# Fitting an antibody to a charged site on a DUF3253 protein

The site on this target, a DUF3253 domain-containing protein from Bradyrhizobium, poses a problem of mixed chemistry. One helix presents a cluster of arginines followed by a leucine and a tyrosine, while a nearby strand and helix present glutamates. An antibody Fv covering this surface must bury nonpolar groups while compensating charges of both signs for the water they lose.

Target sequence: MKNPSPGMRRALRQAQLYGHLLVRNDRLYYPGGNHPICSVQVAREMVRSGWLRSQGGEYEITPEGQFAAETELSR

Starting Fv: VH: QVQLVQSGAEVKKPGSSVKVSCKASGYTFSNSFISWVRQAPGQGLEYLGIIDIEFGDANYNEKFKGRVTITADKSTSTAYMELSSLRSEDTAVYYCARGDDYYGGLSGYFDVWGQGTMVTVSS VL: DVVMTQSPLSLPVTLGQPASISCRSSQSLLRSYGDNALYWFQQRPGQSPRRLIYKTSDRDSGVPDRFSGSGSGTDFTLKISRVEAEDVGVYYCMQSRRVPATFGQGTKLEIK

Modelled complex:
């Protein structure tokens, strides 16, 4: 299974905090946020990877996405 | 072993700012989260915000929008919370707390707390 | 904001007896995968809060098994099967389902 890109991991860590992300103007936002986290196109790639699920006009983090967001390279 | 050690108590005048530090040790700071919470004397707990240390992304309680700034310095393993335009009702103990969220988004929130920093705002 | 309401706010208990604290949320804390974003904290006199339970019922390491959490959706309970002297303090529930994270008012547990 591929590791998320840095931008995808950044988005997944935000999705992990809130459980879901909202869609506005073809971008994803955390609930109540003013800055876009990623594009809908990037979100669809994360759906294909099994890290997000599109549900009810939102994107929700999956258990696989939670693991991917928390998995770190050894440091 | 895991510790969060905060800066000392502060006495401030209304209208000024305070910056509280939170130094982490005993774990990998650079990819973790730090939250800030306050407690007015004799009162309950109130959430201020959180920072994703790895990416520098801070998210705030809208109640404090424009007055709170949360930052981190990876090189010193230290997080900061700055509260501006202080009022007497900002008198409280300010806590930092860790989120070390290895296996789930819910398991890491507020699992280790700092000792607290008393900030007193008086004329 | 999600409002978290605890009851009772004051809980005098005889040593060795059970204690139960209720926490209700104004919105469901249930996530799509079946877990709830609900936590319990203990604040002993003069100390920082300490997390006891996350995900409604998962005890943190070092938390005695006399502490248990239960519930789902909007109704949650913290139970202490046999209260000990060291359990004196204030107990808070918290939700992280919605920003901002919000706490209940606290329940002060005292020994009669």
């Amino acid at each position: 299974m591929k590791n998320p890109s840095p931008g995808m991991r950044r988005a997944l860590r935000q999705a992990q905090l809130y459980g879901h992300l909202l869609v506005r103007n073809d971008r994803l936002y955390y609930p109540g946020g003013n800055h876009p986290i990623c594009s809908v196109q990037v979100a669809r790639e994360m759906v294909r990877s099994g890290w997000l699920r599109s549900q009810g006009g939102e994107y929700e983090i999956t258990p696989e996405g939670q693991f991917a967001a928390e998995t770190e390279l050894s440091r | 072993q895991v510790q969060l050690v905060q800066s000392g108590a502060e006495v401030k005048k209304p209208g000024s700012s305070v910056k509280v530090s939170c130094k982490a040790s005993g774990y990998t700071f650079s990819n973790s989260f730090i939250s800030w919470v306050r407690q007015a004397p004799g009162q309950g707990l109130e959430y201020l915000g959180i920072i994703d240390i790895e990416f520098g992304d801070a998210n705030y309680n809208e109640k404090f929008k424009g007055r709170v700034t949360i930052t981190a310095d990876k090189s010193t393993s230290t997080a900061y919370m700055e509260l501006s335009s202080l009022r007497s009702e900002d008198t409280a103990v300010y806590y930092c707390a860790r989120g070390d969220d290895y296996y789930g988004g819910l398991s890491g929130y507020f699992d280790v707390w700092g000792q607290g920093t008393m900030v007193t705002v008086s004329s | 904001d999600v409002v978290m309401t605890q009851s009772p706010l004051s809980l005098p208990v005889t040593l060795g007896q059970p204690a139960s604290i209720s926490c209700r949320s104004s919105q469901s804390l249930l996530r799509s995968y079946g877990d709830n974003a609900l936590y319990w904290f203990q604040q002993r006199p003069g100390q920082s809060p300490r997390r006891l339970i996350y995900k409604t019922s998962d005890r943190d390491s070092g938390v005695p098994d006399r502490f248990s959490g239960s519930g789902s959706g909007t109704d949650f309970t913290l139970k202490i099967s046999r209260v000990e002297a060291e359990d004196v303090g204030v107990y808070y529930c918290m939700q992280s389902r919605r920003v901002p994270a919000t706490f209940g008012q606290g329940t002060k547990l005292e020994i009669k």

Every structure here is computed, and every outcome reflects a model's assessment of the interface rather than a measurement. HC and LC mark the antibody's heavy and light chains, each numbered sequentially, and residues without a prefix belong to the target. Each round mutates the parent, the best design so far.

## Round 1: HC Ala58 to Ser and LC Ala101 to Tyr

These mutations bring a predicted gain and are carried forward. Neither alanine has a steady target contact. HC Ser58 makes a backbone hydrogen bond with Tyr18, and the much longer LC Tyr101 reaches the backbone of Leu17 to form a hydrogen bond. Either mutation, or both, may help anchor this end of the helix.

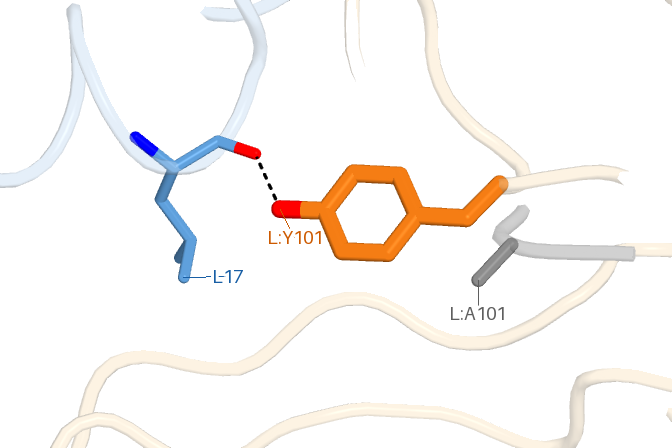
LC Ala101 (gray) to Tyr (orange), with target Leu17 (blue). In every panel, a dashed line is a polar contact in that particular model; the text counts only contacts that most of the models share.

## Round 2: HC Gly104 to Asp

Aspartate here gives a predicted loss, so glycine stays. The glycine grazes Glu70, whereas the aspartate grazes Gln66, and HC Gly105 gains a backbone hydrogen bond to Gln66. A new negative charge so near Glu70 plausibly costs more than that bond returns.

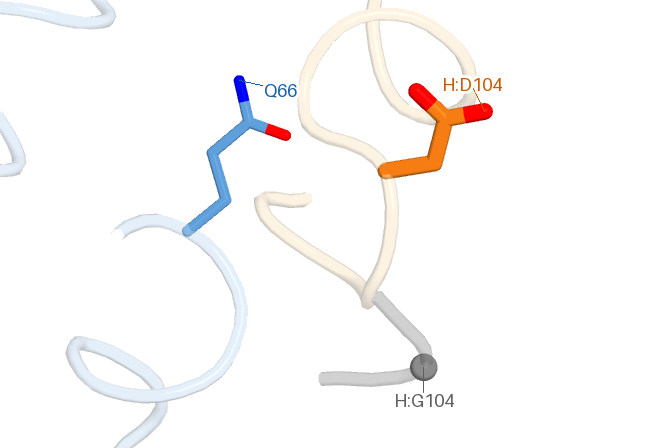
HC Gly104 to Asp near target Gln66, with the parent overlaid on the new pose.

## Round 3: LC Arg97 to His

The prediction is essentially unchanged, and the parent stands. The arginine's salt bridge with Glu60 gives way to glancing histidine contacts with Tyr18 and Gly19, while HC Phe55 loses its backbone hydrogen bond to Arg10. The salt bridge appears dispensable in this parent.

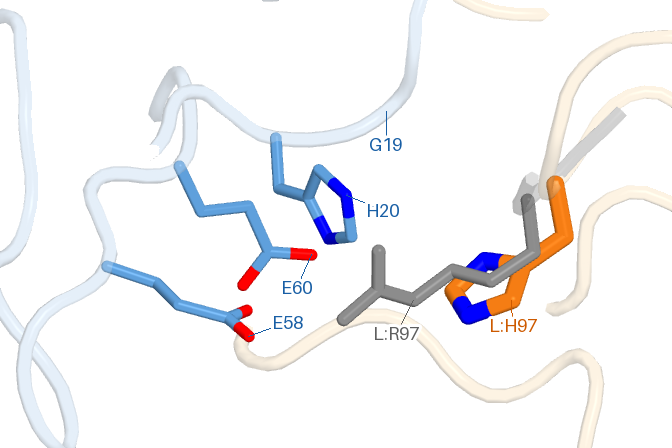
LC Arg97 to His, with target Gly19, His20, Glu58 and Glu60.

## Round 4: HC Asp101 to Gly

Removing this side chain produces a large predicted gain and a new parent. The aspartate has no steady partner, and glycine only brushes Glu70, although LC Val99 now packs against Leu17. In the starting design the aspartate lies close to Glu70, so relief of charge repulsion is a reasonable inference. Glycine may also let the loop settle more easily.

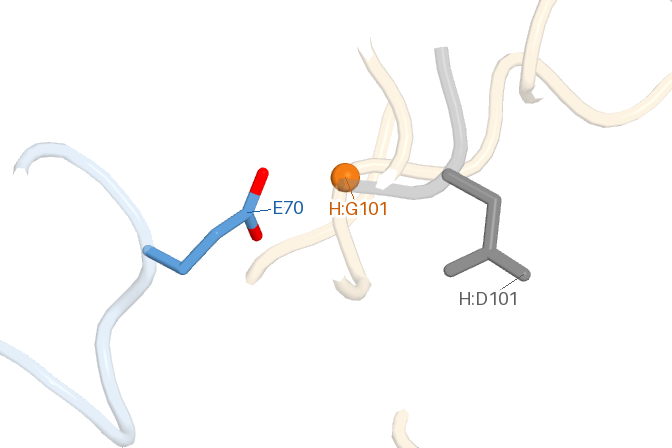
HC Asp101 to Gly, with target Glu70.

## Round 5: HC Phe55 to Val and LC Arg97 to Ile

A large predicted loss follows, and neither mutation is kept. In the parent, HC Phe55 lies against Arg9, Arg10 and Arg13, while LC Arg97 bonds to Glu60 and the Gly19 backbone. The variant cannot be placed reliably, so its contacts are unknown. Because histidine is tolerated at LC position 97, suspicion falls on the missing phenyl ring, but isoleucine could also contribute.

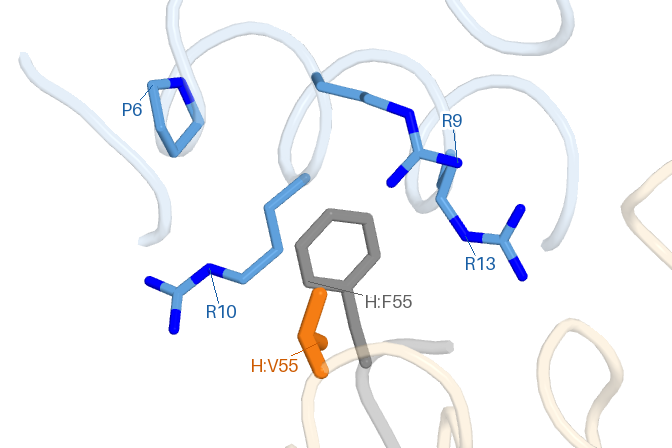
HC Phe55 to Val, with target Pro6, Arg9, Arg10 and Arg13.

## Round 6: HC Asp100 to Leu and LC Arg31 to Tyr

The pair yields a predicted gain and joins the parent. HC Asp100 lacks a steady contact, and LC Arg31 only skims Glu60 and Gln66. Their replacements both pack, HC Leu100 against Gln16 and LC Tyr31 against Gly19 and Glu60. HC Gly104 and HC Gly105 add backbone hydrogen bonds to Glu70.

Trading loosely engaged charges for packing surface seems to outweigh what disappears: LC Ser32's packing with Arg53 and LC Arg98's hydrogen bond to His20. The credit cannot be divided between the mutations.

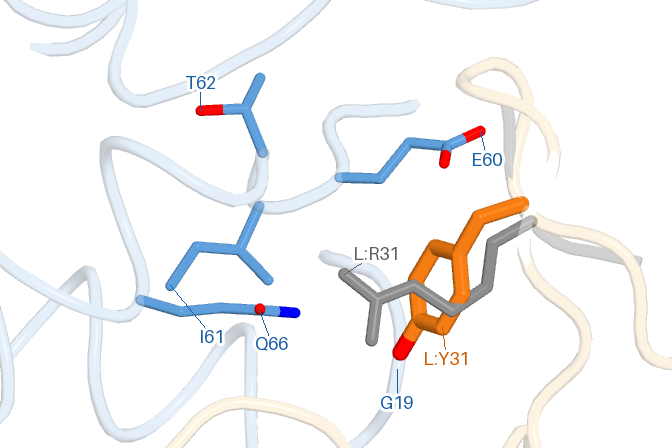
LC Arg31 to Tyr, with target Gly19, Glu60, Ile61, Thr62 and Gln66.

## Round 7: HC Asp57 to Pro and HC Ser58 to Ala

This combination is set aside after a large predicted loss. HC Asp57 forms a salt bridge with Arg10 and a hydrogen bond with Gln14, while proline scarcely reaches either. HC Ala58 lacks the serine's backbone bond to Tyr18, and backbone bonds to Arg13 and Glu70 vanish elsewhere. Besides removing a charge, proline restricts the backbone and may distort the loop.

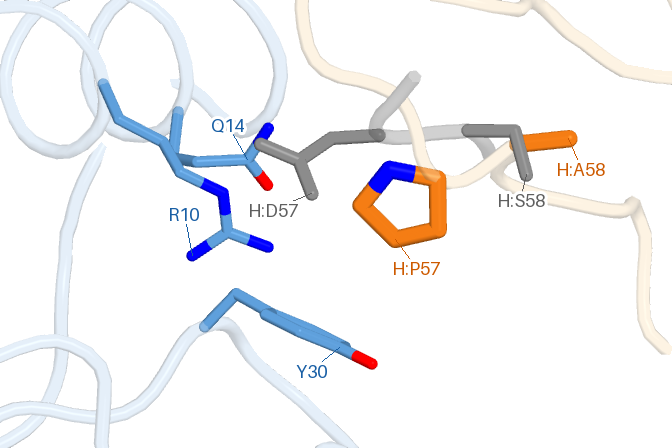
HC Asp57 to Pro and HC Ser58 to Ala, with target Arg10, Gln14 and Tyr30.

## Round 8: HC Phe33 to Arg and LC Tyr33 to Val

The result is a predicted loss, leaving the parent in place. HC Phe33 rests against Arg13 and Leu17, but arginine keeps only the Arg13 contact, bringing like charges together. LC Val33 still meets Pro63 but lacks the tyrosine's packing with Thr62 and hydrogen bond to Gln66. Both repulsion and reduced coverage could matter.

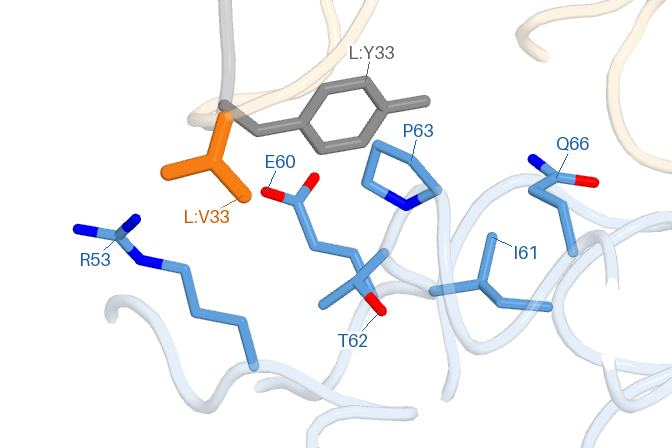
LC Tyr33 to Val, with target residues including Thr62, Pro63 and Gln66.

## Round 9: HC Phe55 to Glu and HC Asp57 to Gln

Together these cause a large predicted loss and are dropped. HC Glu55 takes over the salt bridge to Arg10, while HC Gln57 hydrogen-bonds to Gln14 and Tyr30. The ring's packing against Arg9 and Arg13 is gone, as is HC Ser58's bond to Tyr18. Arginine offers a flat face as well as a charge, and an acid may be a poor substitute for a ring that covers it.

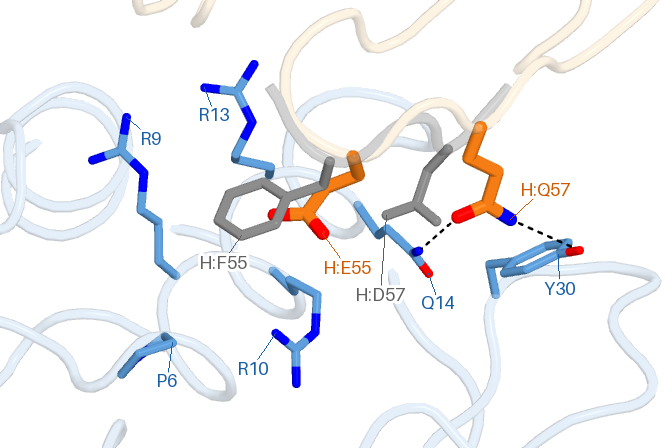
HC Phe55 to Glu and HC Asp57 to Gln, with target residues including Arg9, Arg10, Arg13, Gln14 and Tyr30.

## Round 10: HC Phe33 to Trp

Tryptophan is neutral in the prediction and is not adopted. Like phenylalanine, it packs against Arg13 and Leu17, although HC Ser58 loses its bond to Tyr18. There seems to be room for a larger ring, but no reward for it.

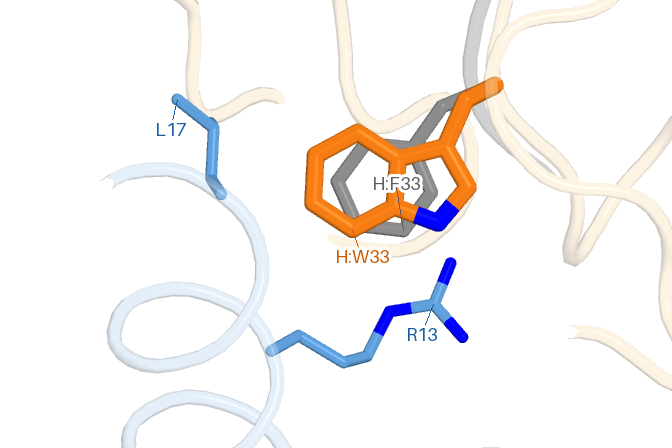
HC Phe33 to Trp, with target Arg13 and Leu17.

## Round 11: LC Ser32 to Asn

There is no clear predicted gain or loss, so serine remains. Serine hydrogen-bonds to Arg53 and Glu60, whereas asparagine bonds to Gln55 and Glu60 and packs against the latter. HC Gly105 loses its bond to Glu70. One polar network apparently replaces another of similar worth.

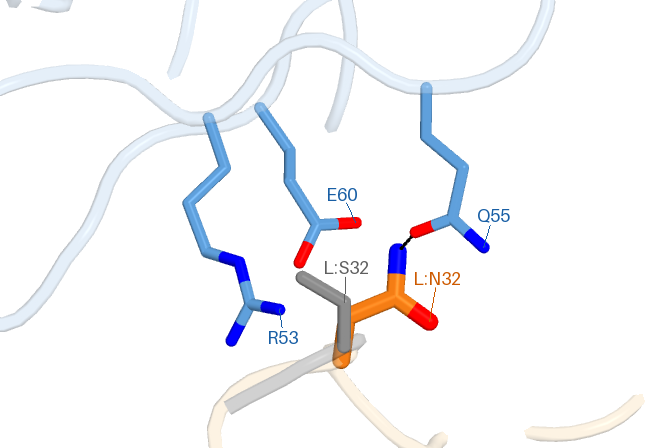
LC Ser32 to Asn, with target Arg53, Gln55 and Glu60.

## Round 12: HC Asp52 to Gly and HC Phe55 to Leu

The predicted loss is large, and the parent is retained. Glycine gives up the aspartate's salt bridge and packing with Arg13, and leucine only grazes Arg10 where the ring spans the arginine cluster. HC Asp57 also loses hold of Arg10, and HC Ser58 of Tyr18, suggesting that this loop's contacts depend on one another.

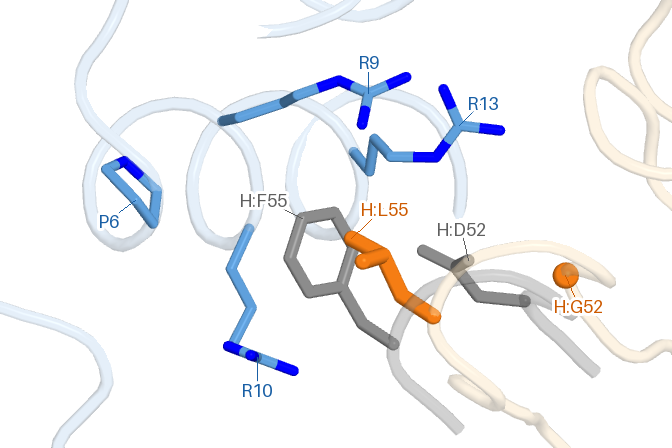
HC Asp52 to Gly and HC Phe55 to Leu, with target Pro6, Arg9, Arg10 and Arg13.

## Round 13: HC Leu106 to Gln and LC Tyr33 to Phe

These mutations leave the prediction about level and are not kept. HC Gln106 loses the leucine's marginal contact with Gln66. LC Phe33 preserves packing with Thr62 and Pro63 without the hydrogen bond to Gln66, suggesting that the ring matters more than its hydroxyl. New packing of HC Tyr102 against Gln66 and Phe67 may offset lost backbone bonds to Arg10 and Glu70.

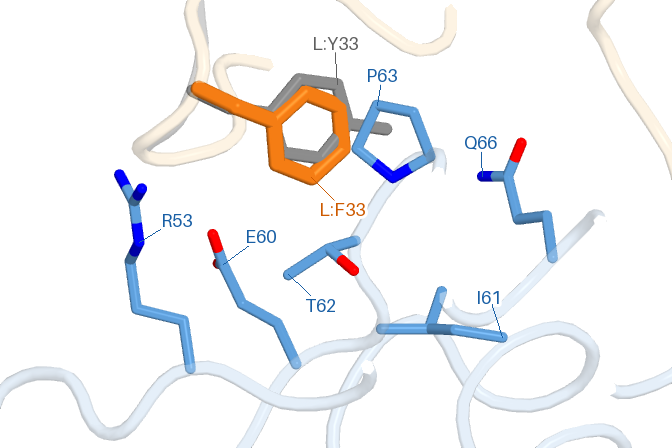
LC Tyr33 to Phe, with target residues including Thr62, Pro63 and Gln66.

## Round 14: HC Asp57 to Pro and LC Tyr31 to Asn

This variant shows a large predicted loss and goes no further. Proline retains none of the aspartate's contacts with Arg10 and Gln14, and asparagine only skims Glu60 where tyrosine covers Gly19 and Glu60. New hydrogen bonds elsewhere, to Gln16 and His20, apparently cannot compensate. Both variants containing HC Pro57 fare poorly, though neither isolates it.

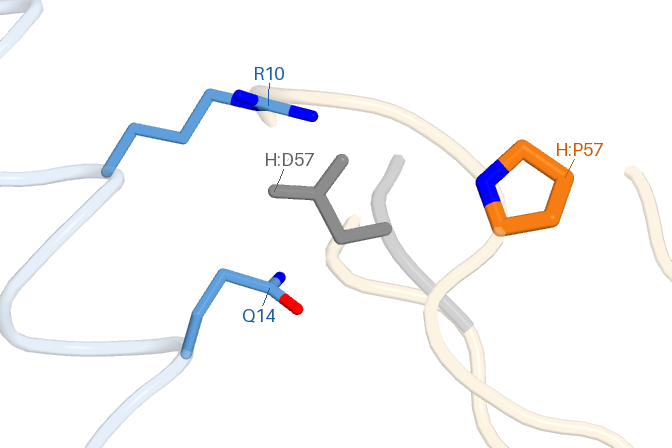
HC Asp57 to Pro, with target Arg10 and Gln14.

## Round 15: HC Asp52 to Trp and LC Arg98 to Leu

A large predicted loss leaves the parent unchanged. HC Asp52 pairs with Arg13 and LC Arg98 rests against His20, but the variant has no dependable modelled position for comparison. Replacing a small acid with a bulky ring could both crowd Arg13 and deprive it of a partner, though the LC mutation may share the blame.

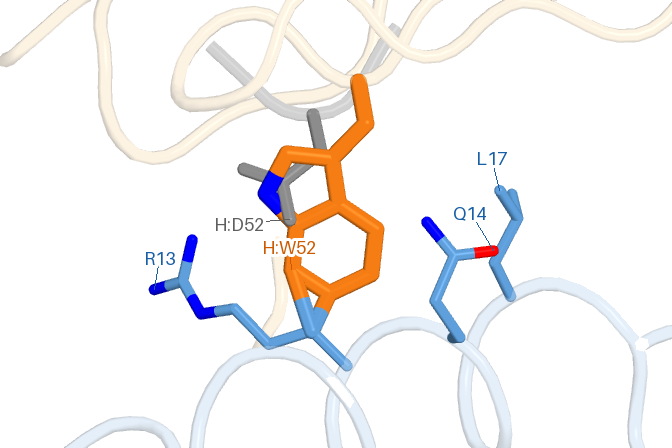
HC Asp52 to Trp, with target Arg13, Gln14 and Leu17.

## The resulting design

The best design overall comes from round 6, with a confidently modelled interface and a large predicted gain over the start. It carries HC Ala58 to Ser, HC Asp100 to Leu, HC Asp101 to Gly, LC Arg31 to Tyr and LC Ala101 to Tyr.

Final Fv: VH: QVQLVQSGAEVKKPGSSVKVSCKASGYTFSNSFISWVRQAPGQGLEYLGIIDIEFGDSNYNEKFKGRVTITADKSTSTAYMELSSLRSEDTAVYYCARGLGYYGGLSGYFDVWGQGTMVTVSS VL: DVVMTQSPLSLPVTLGQPASISCRSSQSLLYSYGDNALYWFQQRPGQSPRRLIYKTSDRDSGVPDRFSGSGSGTDFTLKISRVEAEDVGVYYCMQSRRVPYTFGQGTKLEIK

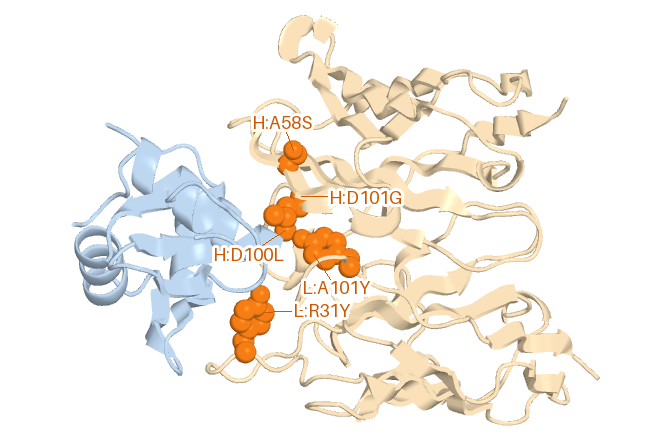
The final complex, with the target pale blue, the antibody pale orange and side chains that differ from the start as orange spheres.

## What the predictions favor

At the arginine cluster, the predictions favor acids and aromatic rings together. HC Asp52, HC Glu54 and HC Asp57 supply salt bridges, HC Phe55 covers the arginines, and phenylalanine or tryptophan at HC position 33 spans Arg13 and Leu17. Every large predicted loss involves HC position 52, 55 or 57, always within a double mutation.

Near Glu70, the preference is for glycine over aspartate at HC positions 101 and 104, each tested alone. Across the rest of the site, the favored design packs with HC Leu100, LC Tyr31 and a ring at LC position 33, and forms hydrogen bonds through HC Ser58 and LC Tyr101. LC positions 32 and 97 each tolerate another polar side chain.

The changes to avoid, on these predictions, are acids near Glu70, positive charge beside Arg13, proline at HC position 57, and removal of the rings or acids that engage the arginine cluster.